# Swap by swap: a minibinder for an IclR family regulator

The target is an IclR family transcriptional regulator from Actinomycetes.

Target sequence: MADGNNRGRTVERALDIVDYVSTVRSPVKLSQISRETGLHLATTQRLATTLVQRGYLRATDVGYTVGPSVLSLARAFTLQDRLSVVSFPVLQGLTDATGLTSSIYVRTGNTRVLTCRVEAPHPMRYQLPIGHRLELTRGSGKVLLAFLPAADYEEALAGFSTQTLADGREQTPADLEREVESIRRQGFYLSVSERHHGAVSLAAPIRTPEGDVSGAVNIVAHDDTLSGDEMMKLRPQLMSAARSISEQM

Starting minibinder: SDELDELSDRLFERFFQAFREFIRRQVINALAAGASLEKIAEILELYQGMLNIKPAYYEWRGITEEFGD

Predicted starting complex, target first:
């Protein structure tokens, strides 16, 4: 009988490799994968070989890239993800009403993934691609962080130390905890210049019938277009969208 | 030149806006027809297949300031 604990750790390590390789544009050498994942070189090589055999990596003369199996997974997710499907028409209405790009983020471990977006008619030029992975401790991610179960919350903050926001503000663990408590009480979060200087966003949780938070909906603008105070005036539209999506879950 | 880049950006944005409006209309028409969630998912897949073309365009233009929260 296989050791379930060893298989669990092995699976996590293999996924860490795929996750890291997916963040680099160019082929990644085995030694770089080993360094960035914290795995010994021999372990990295063995896992990478298996990942190549299964199509999640591709080996080239100059390193590893993600493999073709990920295309099948991405398509399957889009067709199967009820949250994205339910959200899409609601996001369209939110964007129509506010003139702002609207998005869905979903927690995955200690990160969030951008899974659905409706572009504003007059959007900013460059925006994050669908599938982009971000931290929970900045910006709209804090809505997901705030509603984690206690054990998951403690794990997500393990190793968190004072962070510098995009406008230079310092945010200590105590500052973050106060923000989290405020989000829990009020049910939304206004973010100003946390990940990118000038980014203004308003976010709210999406809840299952059981009360669990399954995702977050946000709207975003540049502060040249809309100040934090002006964004707050759009809270009714955001909260209505969050309720509408939640009711359809 | 800057003038050619601005023309290119305008042409790209016009294309992307037309595509976005086409998709918006498909969602509206589908909802009015009582379409299933499966039909909405198909429209979403079509939209998402083109959504990342915009970050790709601006990366090609050398504009990669990631904006988002």
């Amino acid at each position: 009988m296989a050791d379930g604990n060893n298989r669990g750790r092995t699976v996590e390590r293999a996924l860490d490799i795929v996750d890291y390789v997916s963040t680099v544009r160019s082929p990644v050498k085995l030694s770089q994968i080993s360094r960035e994942t914290g795995l010994h070189l021999a372990t990295t090589q063995r896992l990478a070989t298996t990942l190549v055999q299964r199509g999640y990596l591709r080996a080239t003369d100059v390193g590893y890239t993600v493999g073709p199996s990920v295309l099948s997974l991405a398509r399957a997710f889009t067709l199967q993800d009820r949250l994205s499907v339910v959200s899409f028409p609601v996001l369209q209405g939110l964007t129509d009403a506010t003139g702002l790009t609207s998005s869905i983020y979903v927690r995955t471990g200690n990160t969030r993934v951008l899974t659905c977006r409706v572009e504003a008619p007059h959007p900013m030029r460059y925006q994050l691609p669908i599938g982009h992975r971000l931290e929970l401790t900045r910006g709209s991610g804090k809505v997901l962080l705030a509603f984690l179960p206690a054990a998951d919350y403690e794990e997500a903050l393990a190793g968190f130390s004072t962070q510098t926001l995009a406008d230079g503000r310092e945010q200590t663990p105590a500052d973050l905890e106060r923000e989290v408590e405020s989000i829990r009480r009020q049910g939304f979060y206004l973010s100003v210049s946390e990940r990118h200087h000038g980014a203004v966003s308003l976010a709210a949780p999406i809840r299952t019938p059981e009360g669990d938070v399954s995702g977050a909906v946000n709207i975003v603008a540049h502060d040249d277009t809309l100040s934090g105070d002006e964004m707050m005036k759009l809270r009714p539209q955001l909260m209505s969208a969050a309720r509408s999506i939640s009711e359809q879950m | 030149s800057d003038e050619l880049d601005e023309l290119s950006d305008r042409l790209f944005e016009r294309f992307f806006q037309a595509f976005r409006e086409f998709i918006r209309r498909q969602v509206i028409n589908a909802l009015a027809a009582g379409a299933s969630l499966e039909k909405i998912a198909e429209i979403l897949e079509l939209y998402q297949g083109m959504l990342n073309i915009k970050p790709a365009y601006y990366e090609w233009r050398g504009i990669t300031e990631e904006f988002g929260d």

All structures and binding effects here are computed, and none has been checked by experiment.

## E59->A / F67->Y

The binder's E59 forms a salt bridge with target R25 and a hydrogen bond with Y126. In the binder's tail, F67 nestles among target M124, H196, A199, A221 and H222.

The mutant is a predicted loss, so the starting design remains the running best. A59 has no lasting contact, and Y67 keeps only M124. The added hydroxyl may fit poorly in phenylalanine's niche, though either swap could be responsible.

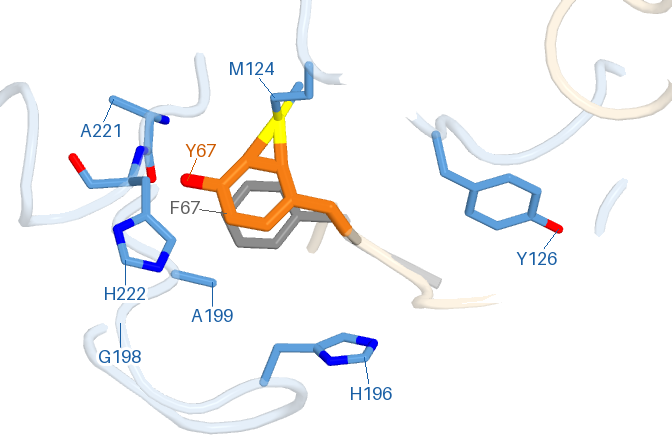
F67->Y near target M124, H196 and H222, with the old side chain gray, the new one orange and target residues blue. Dashes in these pictures mark polar contacts in a single prediction; a bond that most other predictions lack is treated as absent in the text.

## Q17->D / F22->Y

In the binder's first helix, Q17 hydrogen-bonds to the backbone of target P121, while F22 has no steady partner.

A predicted gain makes this the running best. D17 only grazes target H122 and P123, and Y22 stays off the interface. Binder K54 acquires a salt bridge to target E119, but other contacts disappear, leaving no clear explanation.

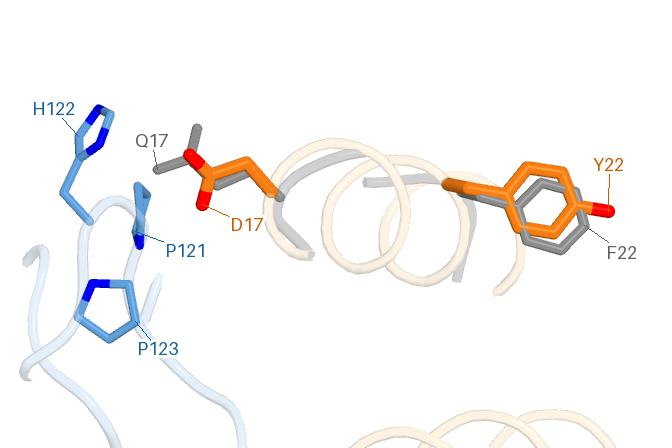
Q17->D and F22->Y, with target P121, H122 and P123.

## K54->W / I63->W

K54, in the binder's second helix, pairs with target E119 and lies against R125. The tail's I63 brushes target R125 and Y126.

These swaps bring a predicted loss and are dropped. W54 meets target P123 and W63 meets R125, but tryptophan cannot replace lysine's salt bridge, a plausible cause.

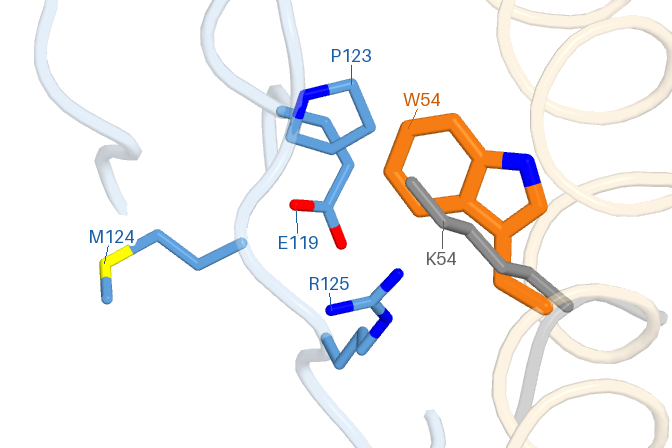
K54->W beside target E119, P123 and R125.

## P55->D / E66->P

Binder P55 rests against target Y126 and P129. Binder E66 touches target Y126, L128 and H196 and forms a salt bridge with R195.

The result is a predicted gain, and both swaps join the running best. D55 pairs with target R117, despite the like charge of nearby E119. P66 lies along target Y126, Q127 and L128. Removing a helical proline may steady the helix, while adding one may stiffen the tail, but their contributions cannot be separated.

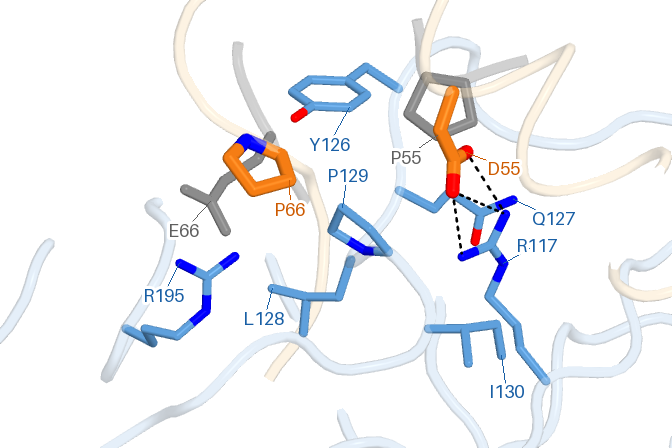
P55->D and E66->P among target R117, Y126, L128 and R195.

## Y47->Q / E59->Q

Y47, in the binder's second helix, touches target F88 and V118 and hydrogen-bonds to the E119 backbone. Binder E59 engages target R25 and Y126.

Predicted binding holds level, and the running best stands. Q47 keeps target F88 and bonds to the R117 backbone, while Q59 hydrogen-bonds to both former partners. Glutamine seems to preserve enough of each role.

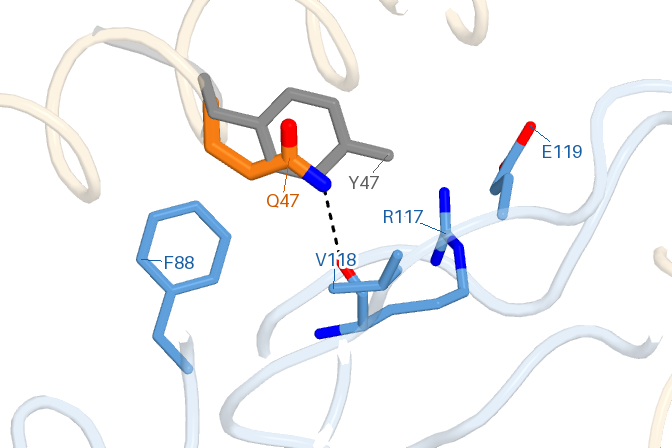
Y47->Q with target F88, R117, V118 and E119.

## R20->I / K54->R

Binder R20 leans on target P121. Binder K54 pairs with target E119 and hydrogen-bonds to the backbones of M124 and R125.

A predicted loss rules this mutant out. I20 loses touch with the target, and R54 retains the salt bridge without the backbone bonds. Charge alone may be insufficient at 54, although the swap at 20 could also matter.

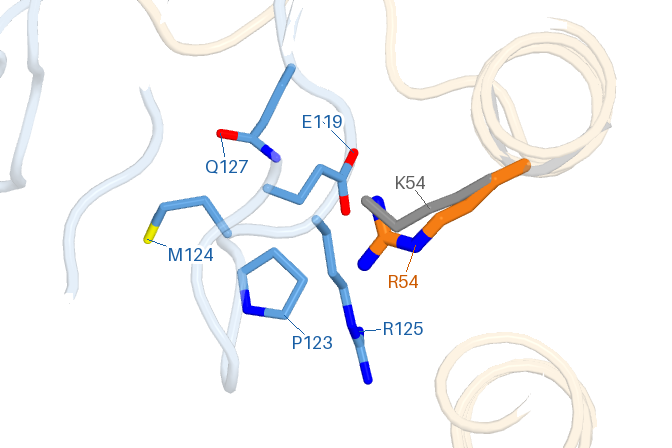
K54->R near target E119, M124 and R125.

## L4->E / N52->E

L4, early in the binder's first helix, has no steady target contact, and N52, in the second, skims target I130.

The prediction is essentially unchanged, so neither swap stays. Neither glutamate finds a partner, suggesting that little depends on these side chains.

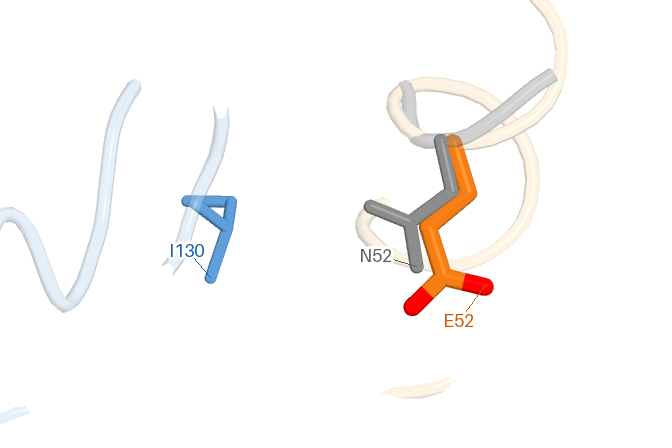
N52->E beside target I130.

## E13->Q / D69->G

Binder E13 forms a salt bridge with target R125. D69, at the tip of the binder's tail, hydrogen-bonds to target S140, S191 and S201.

This pair is set aside as a predicted loss. Q13 touches target M124 instead, and G69 keeps only its backbone bonds to target R112 and S140. Serine hydroxyls suit a carboxylate, so removing it probably hurts, as may the broken salt bridge.

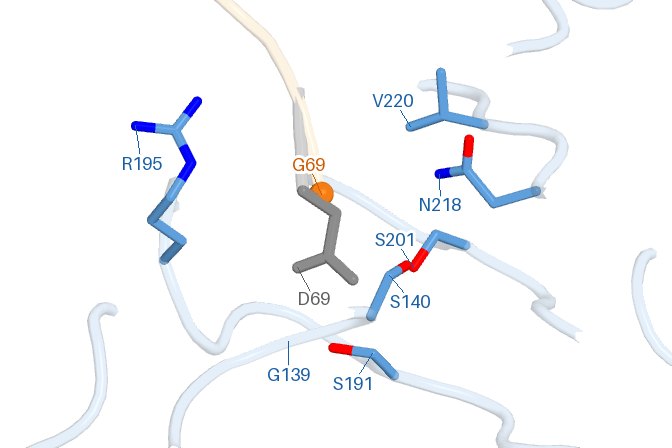
D69->G among target S140, S191 and S201.

## E65->M / D69->Q

In the binder's tail, E65 lightly touches target Y126 and H196, while D69 occupies the serine cluster.

The outcome is a predicted loss, and both swaps are discarded. M65 remains peripheral. Q69 reaches the backbones of target R195 and A199 but misses the serine hydroxyls. Together with the glycine mutant, this suggests a preference for a short, charged side chain, though neither isolates position 69.

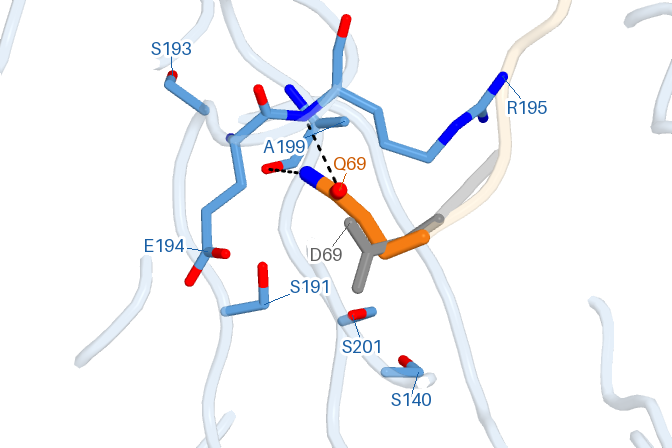
D69->Q with target S140, R195, A199 and S201.

## L31->Q / I63->F

L31, in the binder's first helix, touches target P89, and the tail's I63 sits against target R125 and Y126.

Together they yield a predicted gain and become part of the running best. Both new residues keep the same partners, so the contacts do not explain it. A phenyl ring might fit better against arginine and tyrosine, or glutamine might suit a partly exposed site.

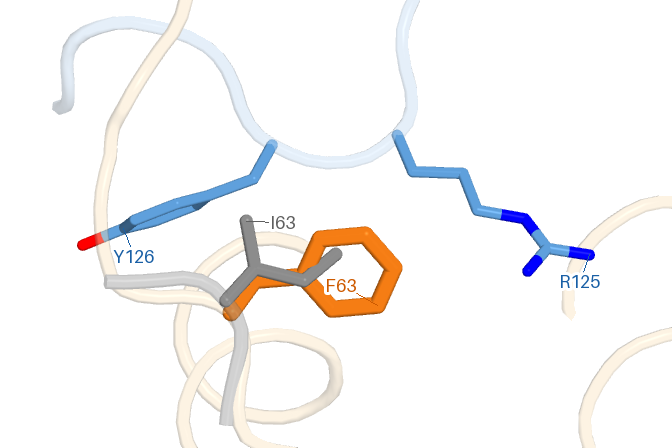
I63->F against target R125 and Y126.

## N29->A / E42->R

N29 and E42 sit on the binder's first and second helices, neither holding on to the target.

Predicted binding hardly moves, and the running best is retained. The replacements also lack partners, which may be why even a charge reversal is tolerated.

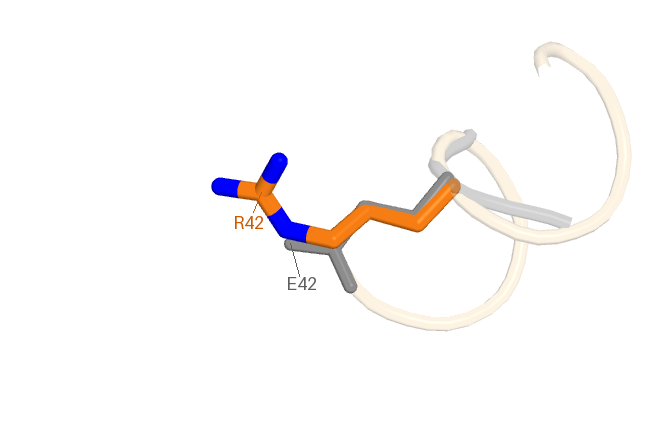
E42->R, with no target residue close enough to draw.

## D2->E / R25->Q

The binder's D2 and R25 belong to its first helix and make no lasting target contact.

The prediction is a tie, so neither swap is kept. E2 and Q25 likewise stay clear of the interface.

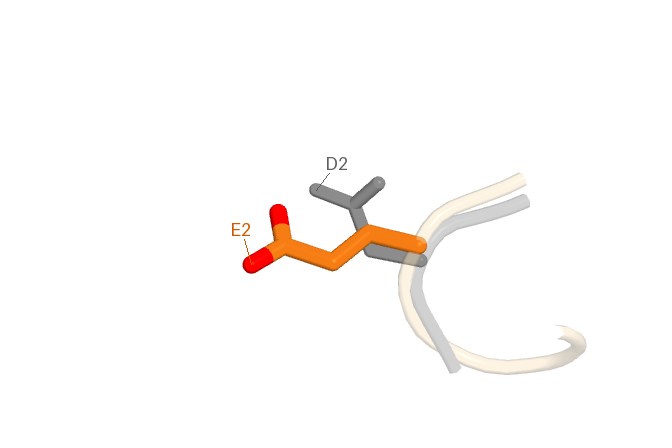
D2->E, with no target residue nearby.

## F12->M / S36->P

Binder F12 lies in the first helix and S36 in the loop between helices, both without steady target partners.

No predicted gain or loss emerges, and the running best carries on. Neither replacement engages the target. Binder R20 picks up a salt bridge to target E119 while some contacts with Q92 fade, shifts that may offset each other.

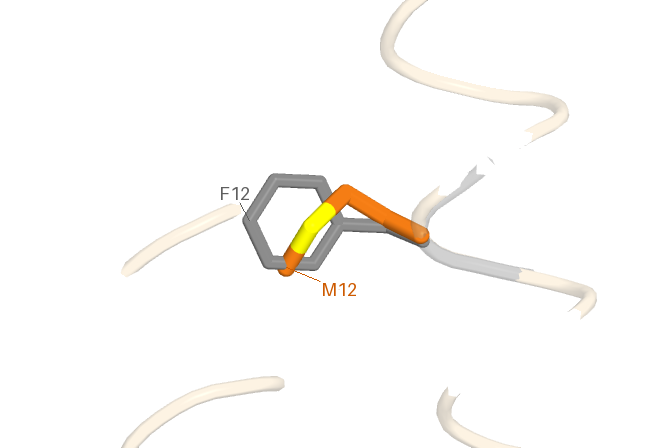
F12->M, with no target residue in drawing range.

## L11->I / E42->R

Neither L11, in the binder's first helix, nor E42 touches the target consistently.

This mutant is neutral in predicted binding and is left behind. I11 and R42 add no contacts, and the interface looks the same.

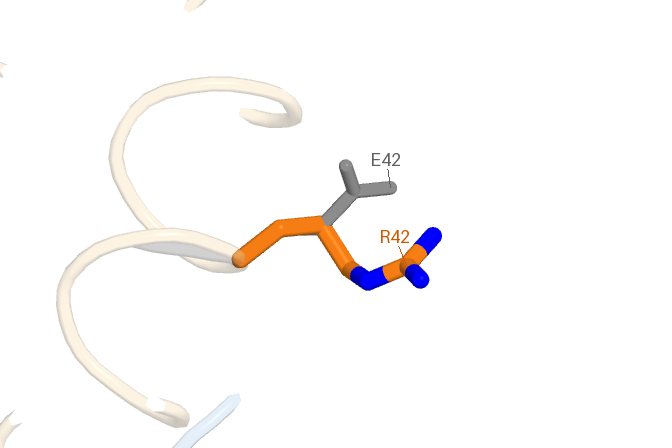
E42->R, shown without target neighbors.

## R25->Q / E42->R

Two earlier swaps are recombined at binder R25 and E42, both outside the interface.

Predicted binding stays flat, leaving the running best in place. Neither new side chain finds the target, so charge at these sites appears to matter little.

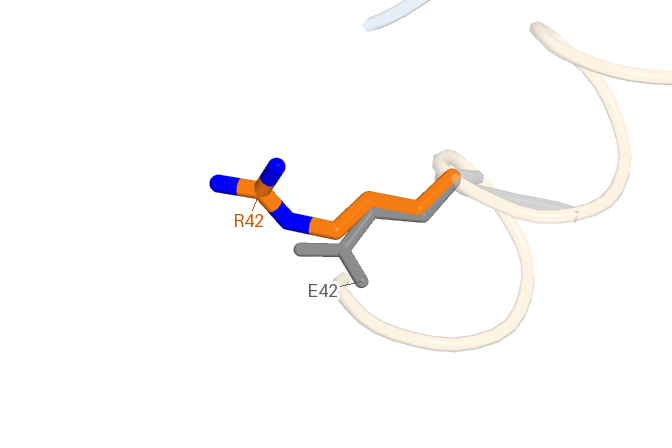
E42->R, too distant for target residues to appear.

## N29->A / N52->A

Binder N29 has no target partner, and N52 only brushes target I130.

Trimming both makes no appreciable predicted difference, and the asparagines stay. Neither alanine contacts the target. As with glutamate at 52, the light touch on I130 seems dispensable.

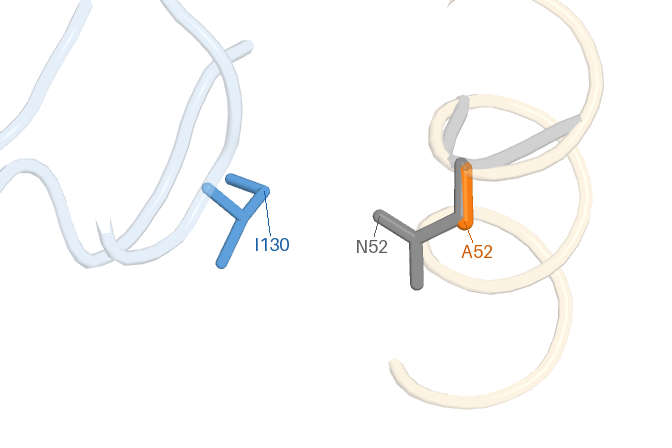
N52->A near target I130.

## K54->P / Y58->F

Binder K54 links target E119 with the M124 and R125 backbones. One helical turn along, Y58 rests on target R125 and Y126.

The predicted loss is large, and the mutant is rejected. F58 keeps both neighbors, whereas P54 has no steady contact. Proline is the likelier cause, since it removes lysine's bonds and can distort a helix.

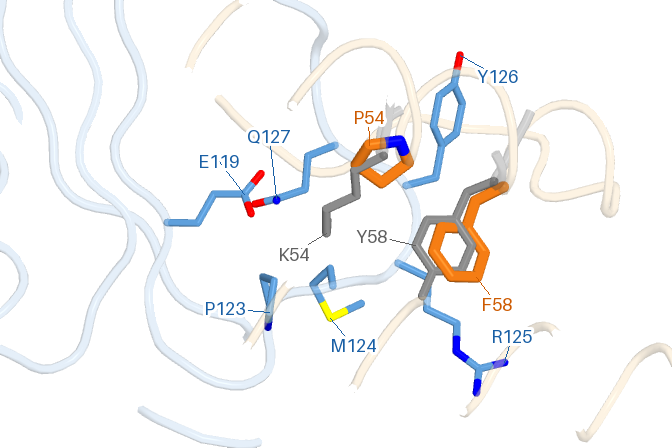
K54->P and Y58->F with target E119, M124, R125 and Y126.

## The overall best and what the target wants

The best design carries Q17->D / F22->Y / L31->Q / P55->D / I63->F / E66->P. It shows a large predicted gain over the start, with a confidently modeled interface.

Final sequence: SDELDELSDRLFERFFDAFREYIRRQVINAQAAGASLEKIAEILELYQGMLNIKDAYYEWRGFTEPFGD

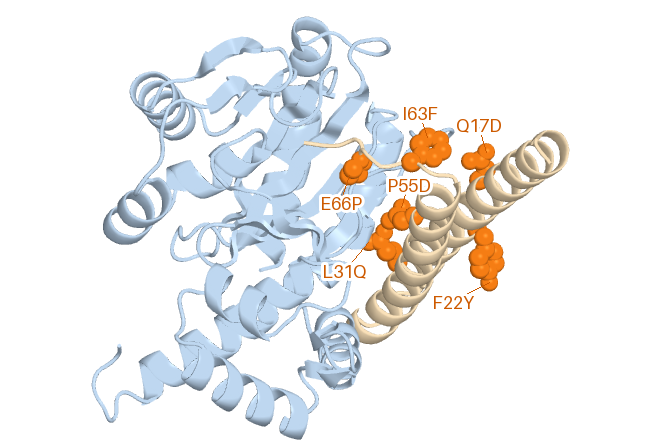
The final complex, with the target pale blue, the binder pale orange and changed side chains as orange spheres.

The predictions favor a helical body with a closely fitted tail. Binder I23, V27, L37, I40, I43 and L44 cover the target's hydrophobic patch around V85, F88 and P89, while binder R24 and E45 pair with target D96 and R75. These positions are never swapped, so the case for them rests on modeled contacts alone.

Further along the binder, the favored pattern is lysine at 54, reaching target E119 and nearby backbone, beside aspartate at 55 for target R117. Aromatic rings at 58 and 63 lie against target R125 and Y126. The tail does best with proline at 66, phenylalanine at 67 and aspartate at 69 for the target's serines. Because the swaps come in pairs, each individual preference is an inference.

The predictions argue against replacing binder K54, especially with proline, against glycine or glutamine at 69, and against combining alanine at 59 with tyrosine at 67. Most swaps away from the interface leave predicted binding where it is.